# Side-chain variants of a minibinder against a bacterial M23 metallopeptidase

This site on a bacterial M23 family metallopeptidase poses a mixed chemical problem. A strand edge offers backbone hydrogen bonds, while neighbouring helices interleave hydrophobic and polar side chains. A binder must cover the hydrophobic surface while compensating any polar groups it removes from water.

Target sequence: MIHPVYNRLSILAEHPEGELEYLGDALGRDCVVVKFVDGWIRLHDGDGSRNEDWFGWGAAVLAPFDSVVESVHHNPVANEPGHHSGGKAGSVIFRQDGGVRVLYGHVDGIEVKLGDAVVAGQRIAKVGNNGYSWYPHIHVGAWKVDTPLQIRFDLRALGRLQSEDPDRYYDSQSQPRVDP

Starting 93-residue minibinder: MTVEEIEKAMYRGAGPKTYVAVQFNGDDNALEVYVGVNDDTYEVAEMNYYRDNTEELRDMSIKALKELIEKHKDDEEAVSELKSMISALEALR

In silico complex, binder last:
């Protein structure tokens, strides 16, 4: 189990299982910030042609568990929605005691460095759109040694995020907001 | 009524014994409502957000919460919190 990736309303979508070049992709999931608009789930305002139209763009990205940062890759080049680049995604790998590893891909503004200790739910980056990505989102992968792991969120932590600041969580204000 | 209003109503009833979480599962287009009681977690309602409505979500939650009250009847504090959730849900319009 991991702490929720965002302190915002989001959808978790499963990737199809398959043989992948990297273990973080084998059972990986895409986590996309969304908002209820007139009773419907939407991913963006307007036509979504700009990153800023997407409700997740720049949202805080939260550490998955108490861990040590094992890898950081910076990619400051944002894609335009609907297009991708060939560069490696901005990314962080977290290693938990006991050898579970989690990868976050497509992050921007990474606030941690190799060897840093982090705690579950700590802000470590923001949602970007870089590398092999068509829109603002975070890819999450987990594994232990050479075995891919399924992603499950800590529901108690999720409930806390929802109850502590529901206006932030659901983005209930008339104006989009950047995380504190 | 909205999903946010349902979740807010339930968390107003929650306390040290209980928690509420709403999870959006994109694989099945399912919105899932969970209630924790001590160390146990229960899915109390689920809706497909393309076919179901929030009134049904509330009503399913109330029904499941009544079952949890019976299941946990010896835990007076948990029962009080679960009853508060039901009362808050019944007040939604």
């Amino acid at each position: 189990m991991i702490h929720p990736v965002y302190n915002r309303l989001s959808i978790l979508a499963e990737h199809p299982e398959g043989e992948l070049e990297y273990l973080g992709d084998a059972l990986g999931r895409d986590c996309v910030v969304v908002k209820f608009v007139d009773g419907w789930i939407r991913l963006h305002d307007g036509d979504g042609s700009r990153n800023e139209d997407w409700f997740g763009w720049g949202a805080a990205v939260l550490a998955p568990f108490d861990s040590v940062v094992e890898s950081v890759h910076h990619n400051p080049v944002a894609n335009e929605p609907g297009h991708h680049s060939g560069g490696k995604a901005g990314s962080v790998i977290f290693r938990q005691d006991g050898g579970v590893r989690v990868l976050y891909g497509h992050v921007d503004g990474i606030e941690v460095k190799l060897g840093d200790a982090v705690v579950a739910g700590q802000r470590i980056a923001k949602v970007g759109n870089n590398g092999y990505s068509w829109y603002p989102h975070i890819h999450v992968g987990a594994w232990k040694v050479d075995t891919p792991l399924q992603i499950r969120f800590d529901l108690r932590a999720l409930g806390r995020l929802q109850s502590e600041d529901p206006d932030r969580y659901y983005d209930s204000q008339s104006q989009p907001r950047v995380d504190p | 009524m909205t999903v946010e209003e349902i979740e807010k109503a339930m968390y107003r009833g929650a306390g040290p014994k209980t928690y509420v979480a709403v999870q959006f599962n994109g694989d099945d287009n399912a919105l899932e409502v969970y209630v924790g009681v001590n160390d146990d977690t229960y899915e109390v309602a689920e809706m497909n957000y393309y076919r179901d409505n929030t009134e049904e979500l509330r009503d399913m939650s109330i029904k499941a919460l009544k079952e949890l009250i019976e299941k946990h009847k010896d835990d007076e504090e948990a029962v009080s919190e679960l009853k508060s959730m039901i009362s808050a849900l019944e007040a939604l319009r």

All structures and outcomes here are computed rather than measured. Each trial mutates the template, meaning the best binder so far, and is compared with it. Mutations carry forward only where stated.

## Tyr19Arg

The verdict on Tyr19Arg is sharply reduced predicted binding. The tyrosine, on the binder's first strand, lies against target Leu155 and Arg156. The mutant cannot be placed reliably, so repulsion from Arg156 is only a plausible explanation.

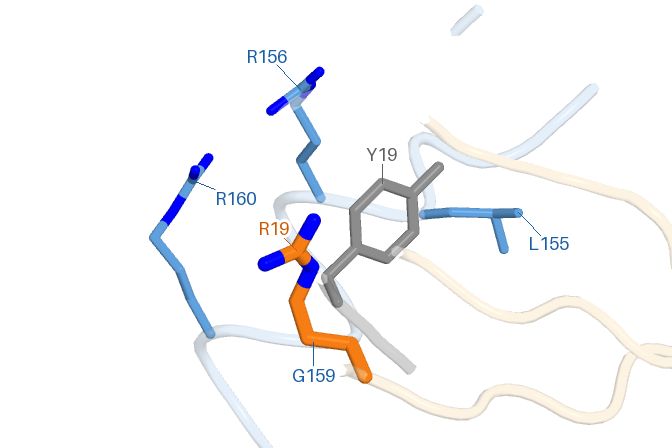
Tyr19Arg (old side chain gray, new orange) with target Leu155 and Arg156 (blue). In every panel, a dashed line is a polar contact in that particular model; the description keeps to bonds found in a majority of the models.

## Glu7Asp

The Glu7Asp form is predicted to grip more tightly and becomes the template. In the binder's first helix, glutamate touches target Gln162 and Tyr170. The shorter aspartate leaves Gln162 but hydrogen-bonds to Tyr170, which may outweigh a backbone bond lost between binder Phe24 and target Leu12.

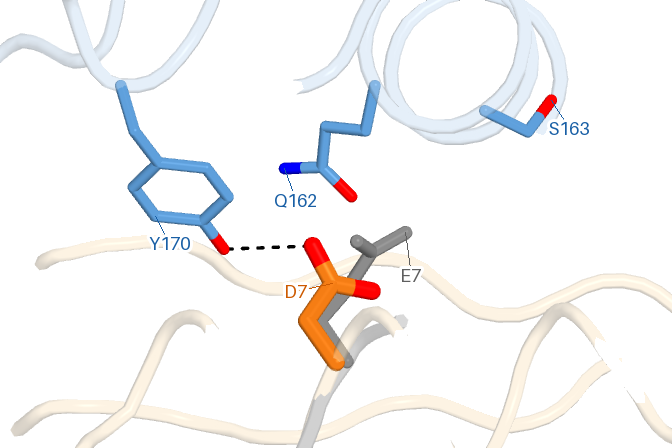
Glu7Asp with target Gln162 and Tyr170.

## Asp7Asn/Tyr11Met

Asp7Asn/Tyr11Met reads as a gain in predicted affinity, and both mutations are kept. Asparagine, which can donate as well as accept hydrogen bonds, retains target Tyr170 and adds a bond to Gln162. One turn along, methionine preserves tyrosine's contact with target Ser163 and also reaches Gln162. Either mutation could be responsible.

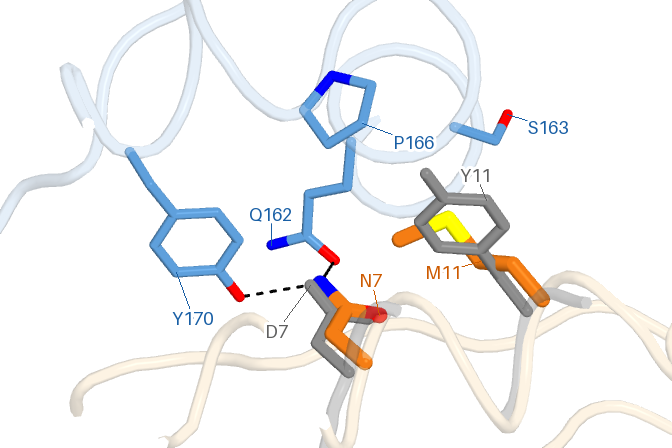
Asp7Asn/Tyr11Met with target Gln162, Ser163 and Tyr170.

## Tyr34Met/Thr41Leu

In the model, Tyr34Met/Thr41Leu performs far worse than the template. Methionine on the second strand meets target Leu155 as tyrosine did, and leucine on the third engages it more than threonine did. Binder Gln23 loses target Leu158, but the contacts hardly explain so large a decline.

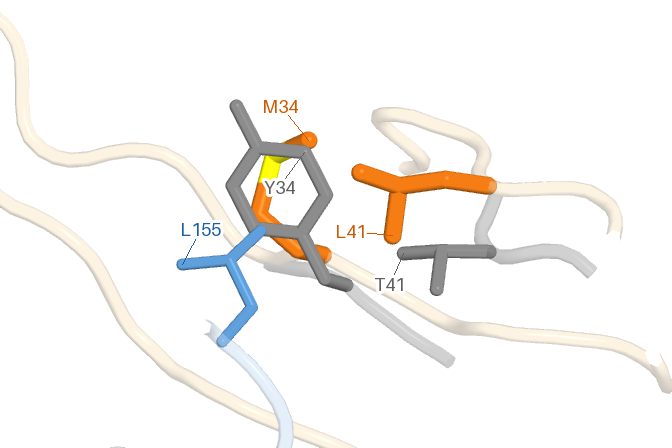
Tyr34Met/Thr41Leu with target Leu155.

## Glu4Trp/Asp27Arg

Modelling Glu4Trp/Asp27Arg suggests poorer binding. In the first helix, tryptophan trades glutamate's hydrogen bond to target Ser172 for contact with Gln175. In the loop after the first strand, arginine forfeits aspartate's salt bridge to target Arg29 and its bond to the Glu14 backbone. Either polar loss may contribute.

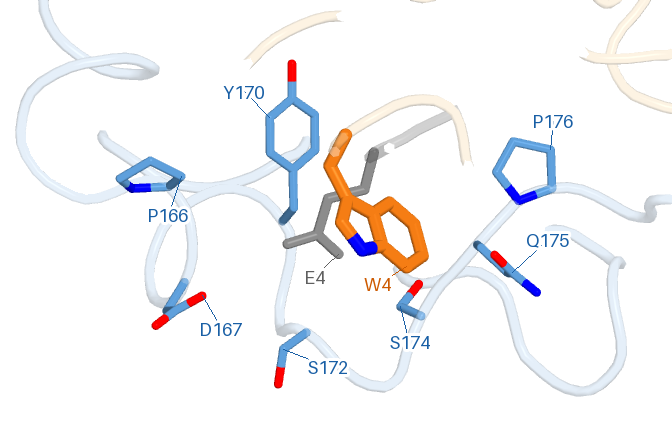
Glu4Trp with target Tyr170, Ser172 and Gln175.

## Val20Leu/Phe24Arg

Following Val20Leu/Phe24Arg, predicted binding is greatly reduced. Both lie on the first strand, where position 20 only grazes the target before and after. Phenylalanine rests against target Ile11, Phe36 and Ile41, of which arginine keeps only Ile11 while bonding to the Leu12 backbone. A charge probably suits this hydrophobic patch poorly.

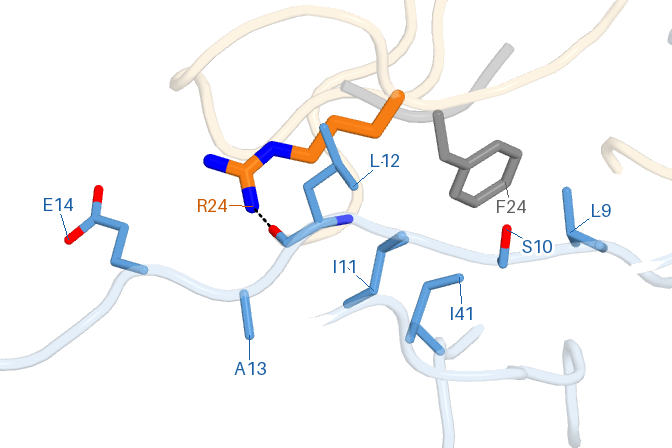
Phe24Arg with target Ile11, Leu12 and Ile41.

## Glu4Arg/Ala21Gly

For Glu4Arg/Ala21Gly, the computed verdict is much weaker binding. Arginine replaces a like-charge pairing with a salt bridge to target Asp167, but binder Lys8 loses its own bridge there. Glycine gives up alanine's contact with target Leu158 and may loosen the first strand. The effects cannot be separated.

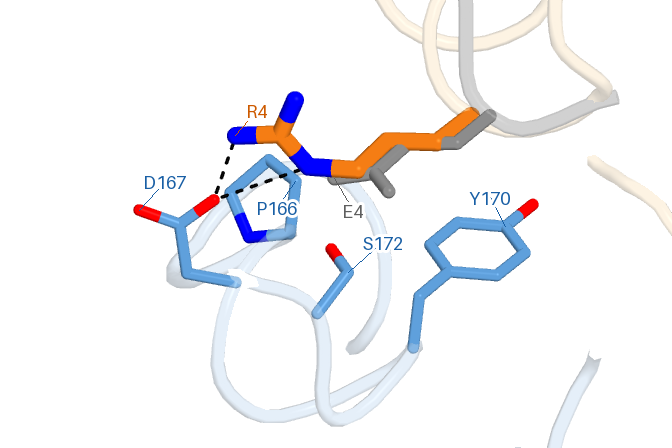
Glu4Arg with target Asp167, Tyr170 and Ser172.

## Glu4His

The Glu4His form is expected to hold the target far less tightly. Histidine hydrogen-bonds to target Asp167 instead of Ser172, and binder Asn7 loses its bonds to target Gln162 and Tyr170. Glutamate may therefore help seat the helix, despite the nearby negative charge.

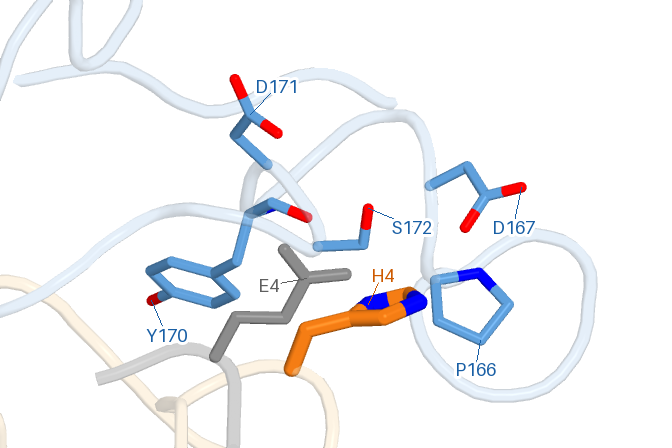
Glu4His with target Asp167, Tyr170 and Ser172.

## Tyr19Trp

Tyr19Trp probably makes no real difference to predicted affinity. Tryptophan covers target Leu155 and Arg156 as tyrosine does, although binder Asn38 loses its backbone bond to Arg156. Set beside the arginine result, this suggests that either aromatic face serves here.

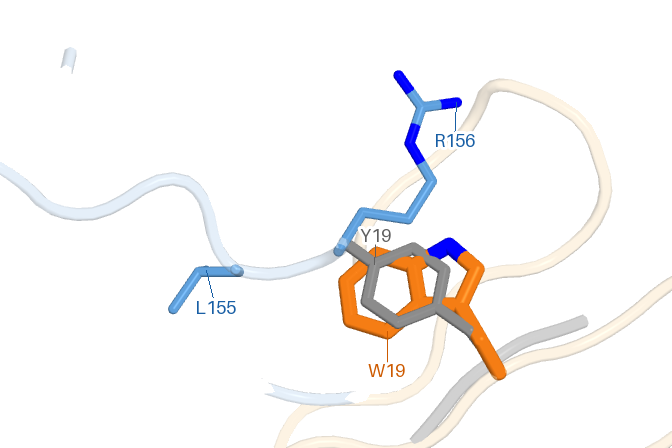
Tyr19Trp with target Leu155 and Arg156.

## Phe24Leu/Arg51Ser

Phe24Leu/Arg51Ser is predicted to outperform the template and replaces it. Leucine keeps target Ile11, exchanges Phe36 and Ile41 for Leu9 and Ser10, and restores backbone pairing with Leu12. At loop position 51, arginine has no lasting contact and serine merely brushes target Trp40. Better strand pairing is a plausible cause, though neither mutation is tested alone.

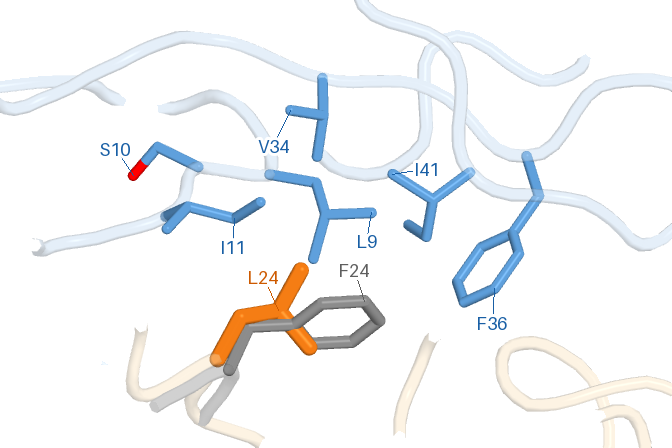
Phe24Leu with target Leu9, Ser10, Ile11 and Phe36.

## Ser51Asn

Modelling Ser51Asn suggests unchanged binding. Serine's faint contact with target Trp40 disappears, implying that it contributes little.

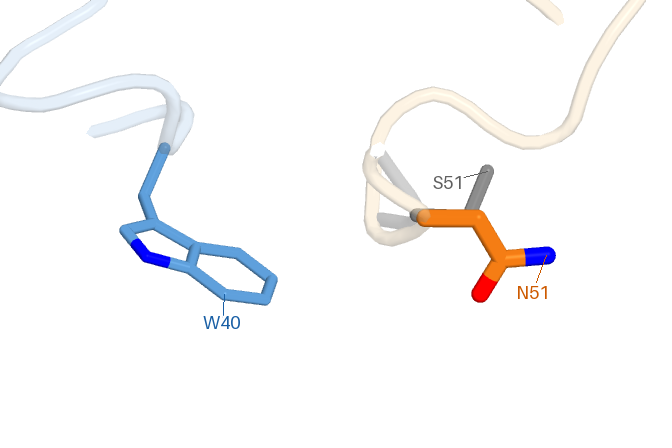
Ser51Asn with target Trp40.

## Glu4Tyr/Leu24Tyr

With Glu4Tyr/Leu24Tyr, predicted binding falls steeply. Binder Tyr4 bonds to target Asp167 rather than Ser172, echoing histidine. Binder Tyr24 keeps the backbone pairing and reaches target Phe36 and Ile41, but leaves Ser10. Position 4 could account for the decline, although added bulk at 24 cannot be excluded.

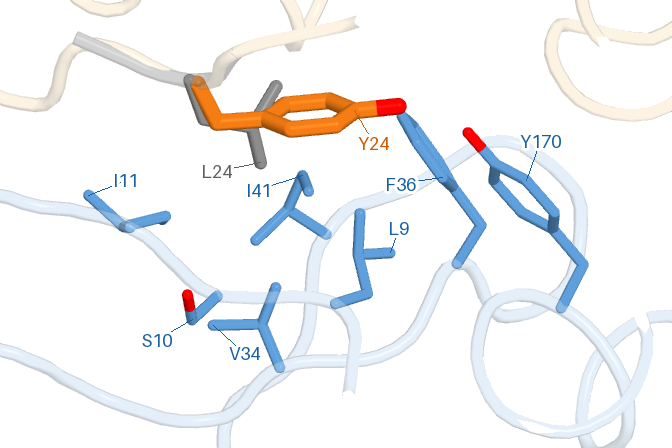
Leu24Tyr with target Ile11, Phe36 and Ile41.

## Val20Gln/Asp27Gly

The verdict on Val20Gln/Asp27Gly is a large drop in predicted binding. Position 20 remains marginal to the interface, while glycine abandons aspartate's links to target Glu14 and Arg29. A more flexible loop, or the loss of a strand-favoring valine, may be the cause.

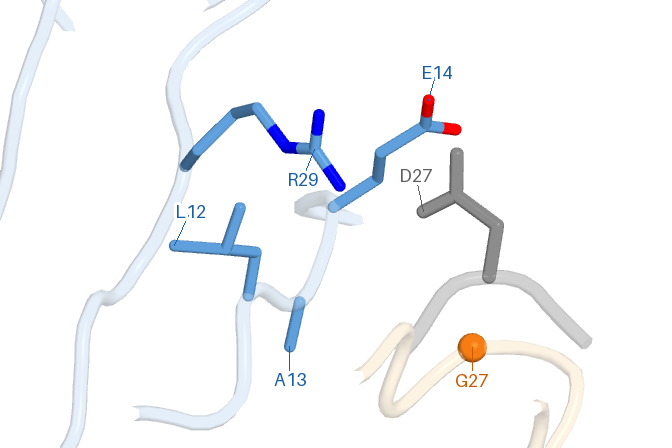
Asp27Gly with target Leu12, Glu14 and Arg29.

## Gln23Tyr/Ser51Trp

The Gln23Tyr/Ser51Trp form is modelled to grip about as tightly as the template. On the first strand, tyrosine keeps glutamine's contact with target Leu158 and adds Leu12 and Phe153, while tryptophan finds no stable partner. The wider coverage brings no evident benefit.

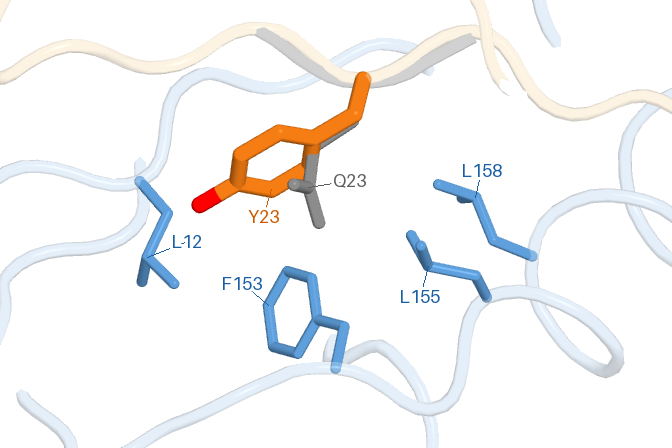
Gln23Tyr with target Leu12, Phe153 and Leu158.

## Asp27Tyr

Asp27Tyr reads as no real change in predicted affinity. Tyrosine lies against target Glu14, giving up the bond to its backbone and the Arg29 salt bridge. That bridge thus appears dispensable, perhaps because ring packing and relief of repulsion from Glu14 compensate.

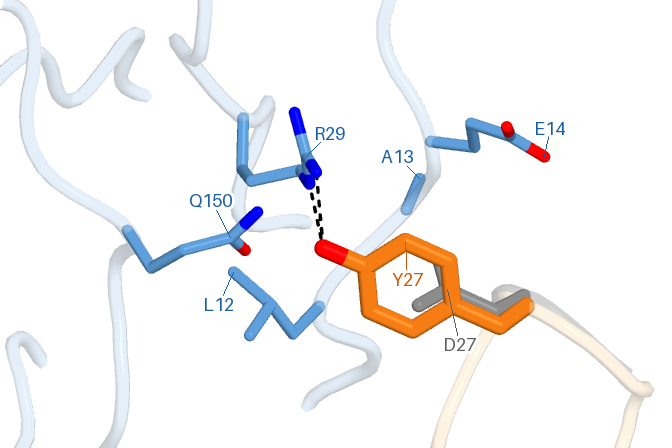
Asp27Tyr with target Glu14 and Arg29.

## Tyr19Ile/Leu24Arg

Tyr19Ile/Leu24Arg fares far worse than the template in prediction. It removes the ring facing target Leu155 and Arg156 and puts a charge where leucine meets target Leu9 and Ile11. No dependable binding geometry emerges, so the new contacts are unknown.

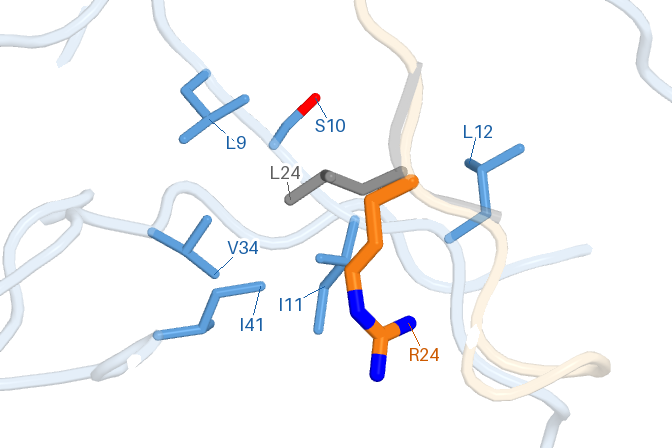
Leu24Arg with target Leu9, Ile11 and Leu12.

## Met11His

Calculation suggests that Met11His leaves binding essentially unchanged. Histidine retains methionine's contacts with target Gln162 and Ser163 and swaps Pro166 for Gly159. This partly polar surface seems to accept either side chain.

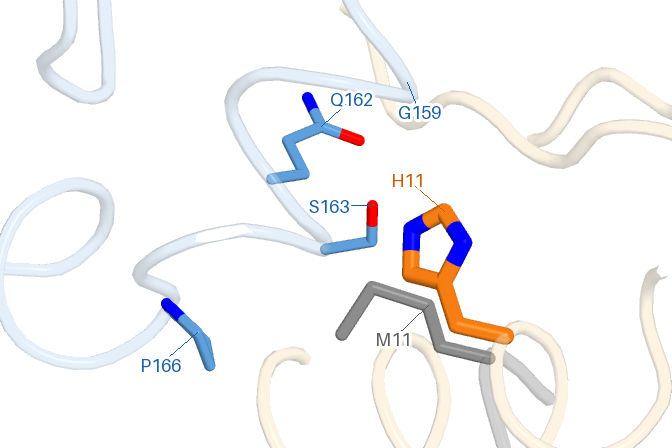
Met11His with target Gly159, Gln162, Ser163 and Pro166.

## Leu24Glu/Gly26Pro

Following Leu24Glu/Gly26Pro, computed binding is much reduced. Both positions lose their backbone pairing with target Leu12, for which proline has no amide hydrogen to offer. Glutamate still bonds to that backbone but leaves target Leu9 and Ser10. Disruption along the strand edge is the likely cause.

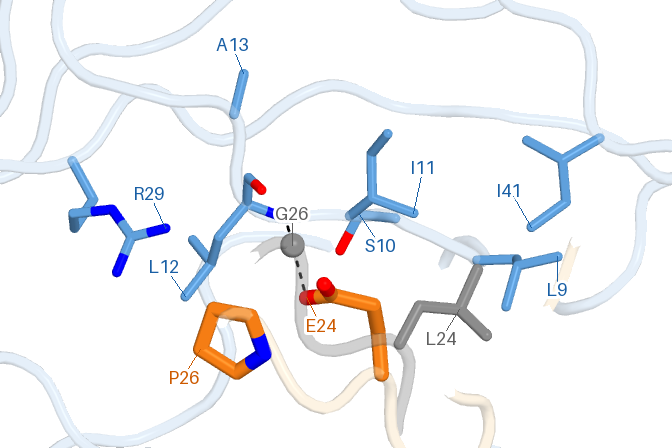
Leu24Glu/Gly26Pro with target Leu9, Ile11 and Leu12.

## The best design and what the target favors

The best design carries Glu7Asn/Tyr11Met/Phe24Leu/Arg51Ser relative to the start. It ranks far above that design, with a confidently predicted interface.

Final sequence: MTVEEINKAMMRGAGPKTYVAVQLNGDDNALEVYVGVNDDTYEVAEMNYYSDNTEELRDMSIKALKELIEKHKDDEEAVSELKSMISALEALR

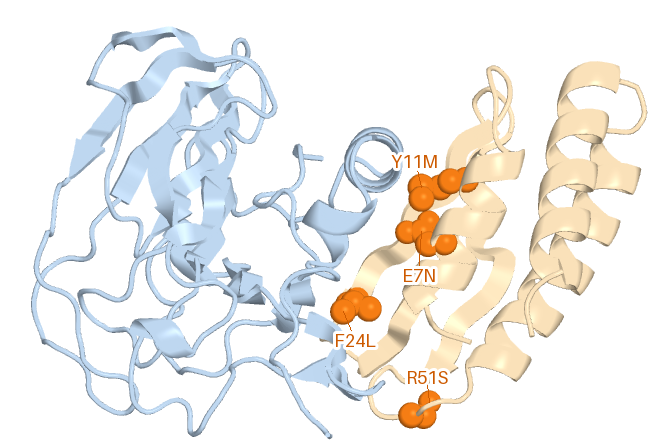
The final complex, with the target pale blue, the binder pale orange and side chains differing from the start as orange spheres.

Against the target's helical region, the predictions favor a binder helix with glutamate at 4, bonding to target Ser172, and a short polar residue at 7, best represented by asparagine engaging target Gln162 and Tyr170. Binder Lys8 pairs with target Asp167, and position 11 accepts methionine or histidine. Beside target Leu155 and Arg156, they favor an aromatic residue at binder position 19. Binder Val20, Ala21 and Tyr34 seem worth retaining, although the evidence comes only from paired mutations.

Along the target's strand edge, the predictions favor a moderately sized hydrophobic residue such as leucine at binder position 24 and glycine at 26, both pairing with the backbone of target Leu12. Binder position 27 accepts aspartate or tyrosine, and 23 and 51 appear tolerant. They disfavor variants that replace binder Glu4, put arginine at 19, charge at 24 or proline at 26, or introduce glycine at 21 or 27.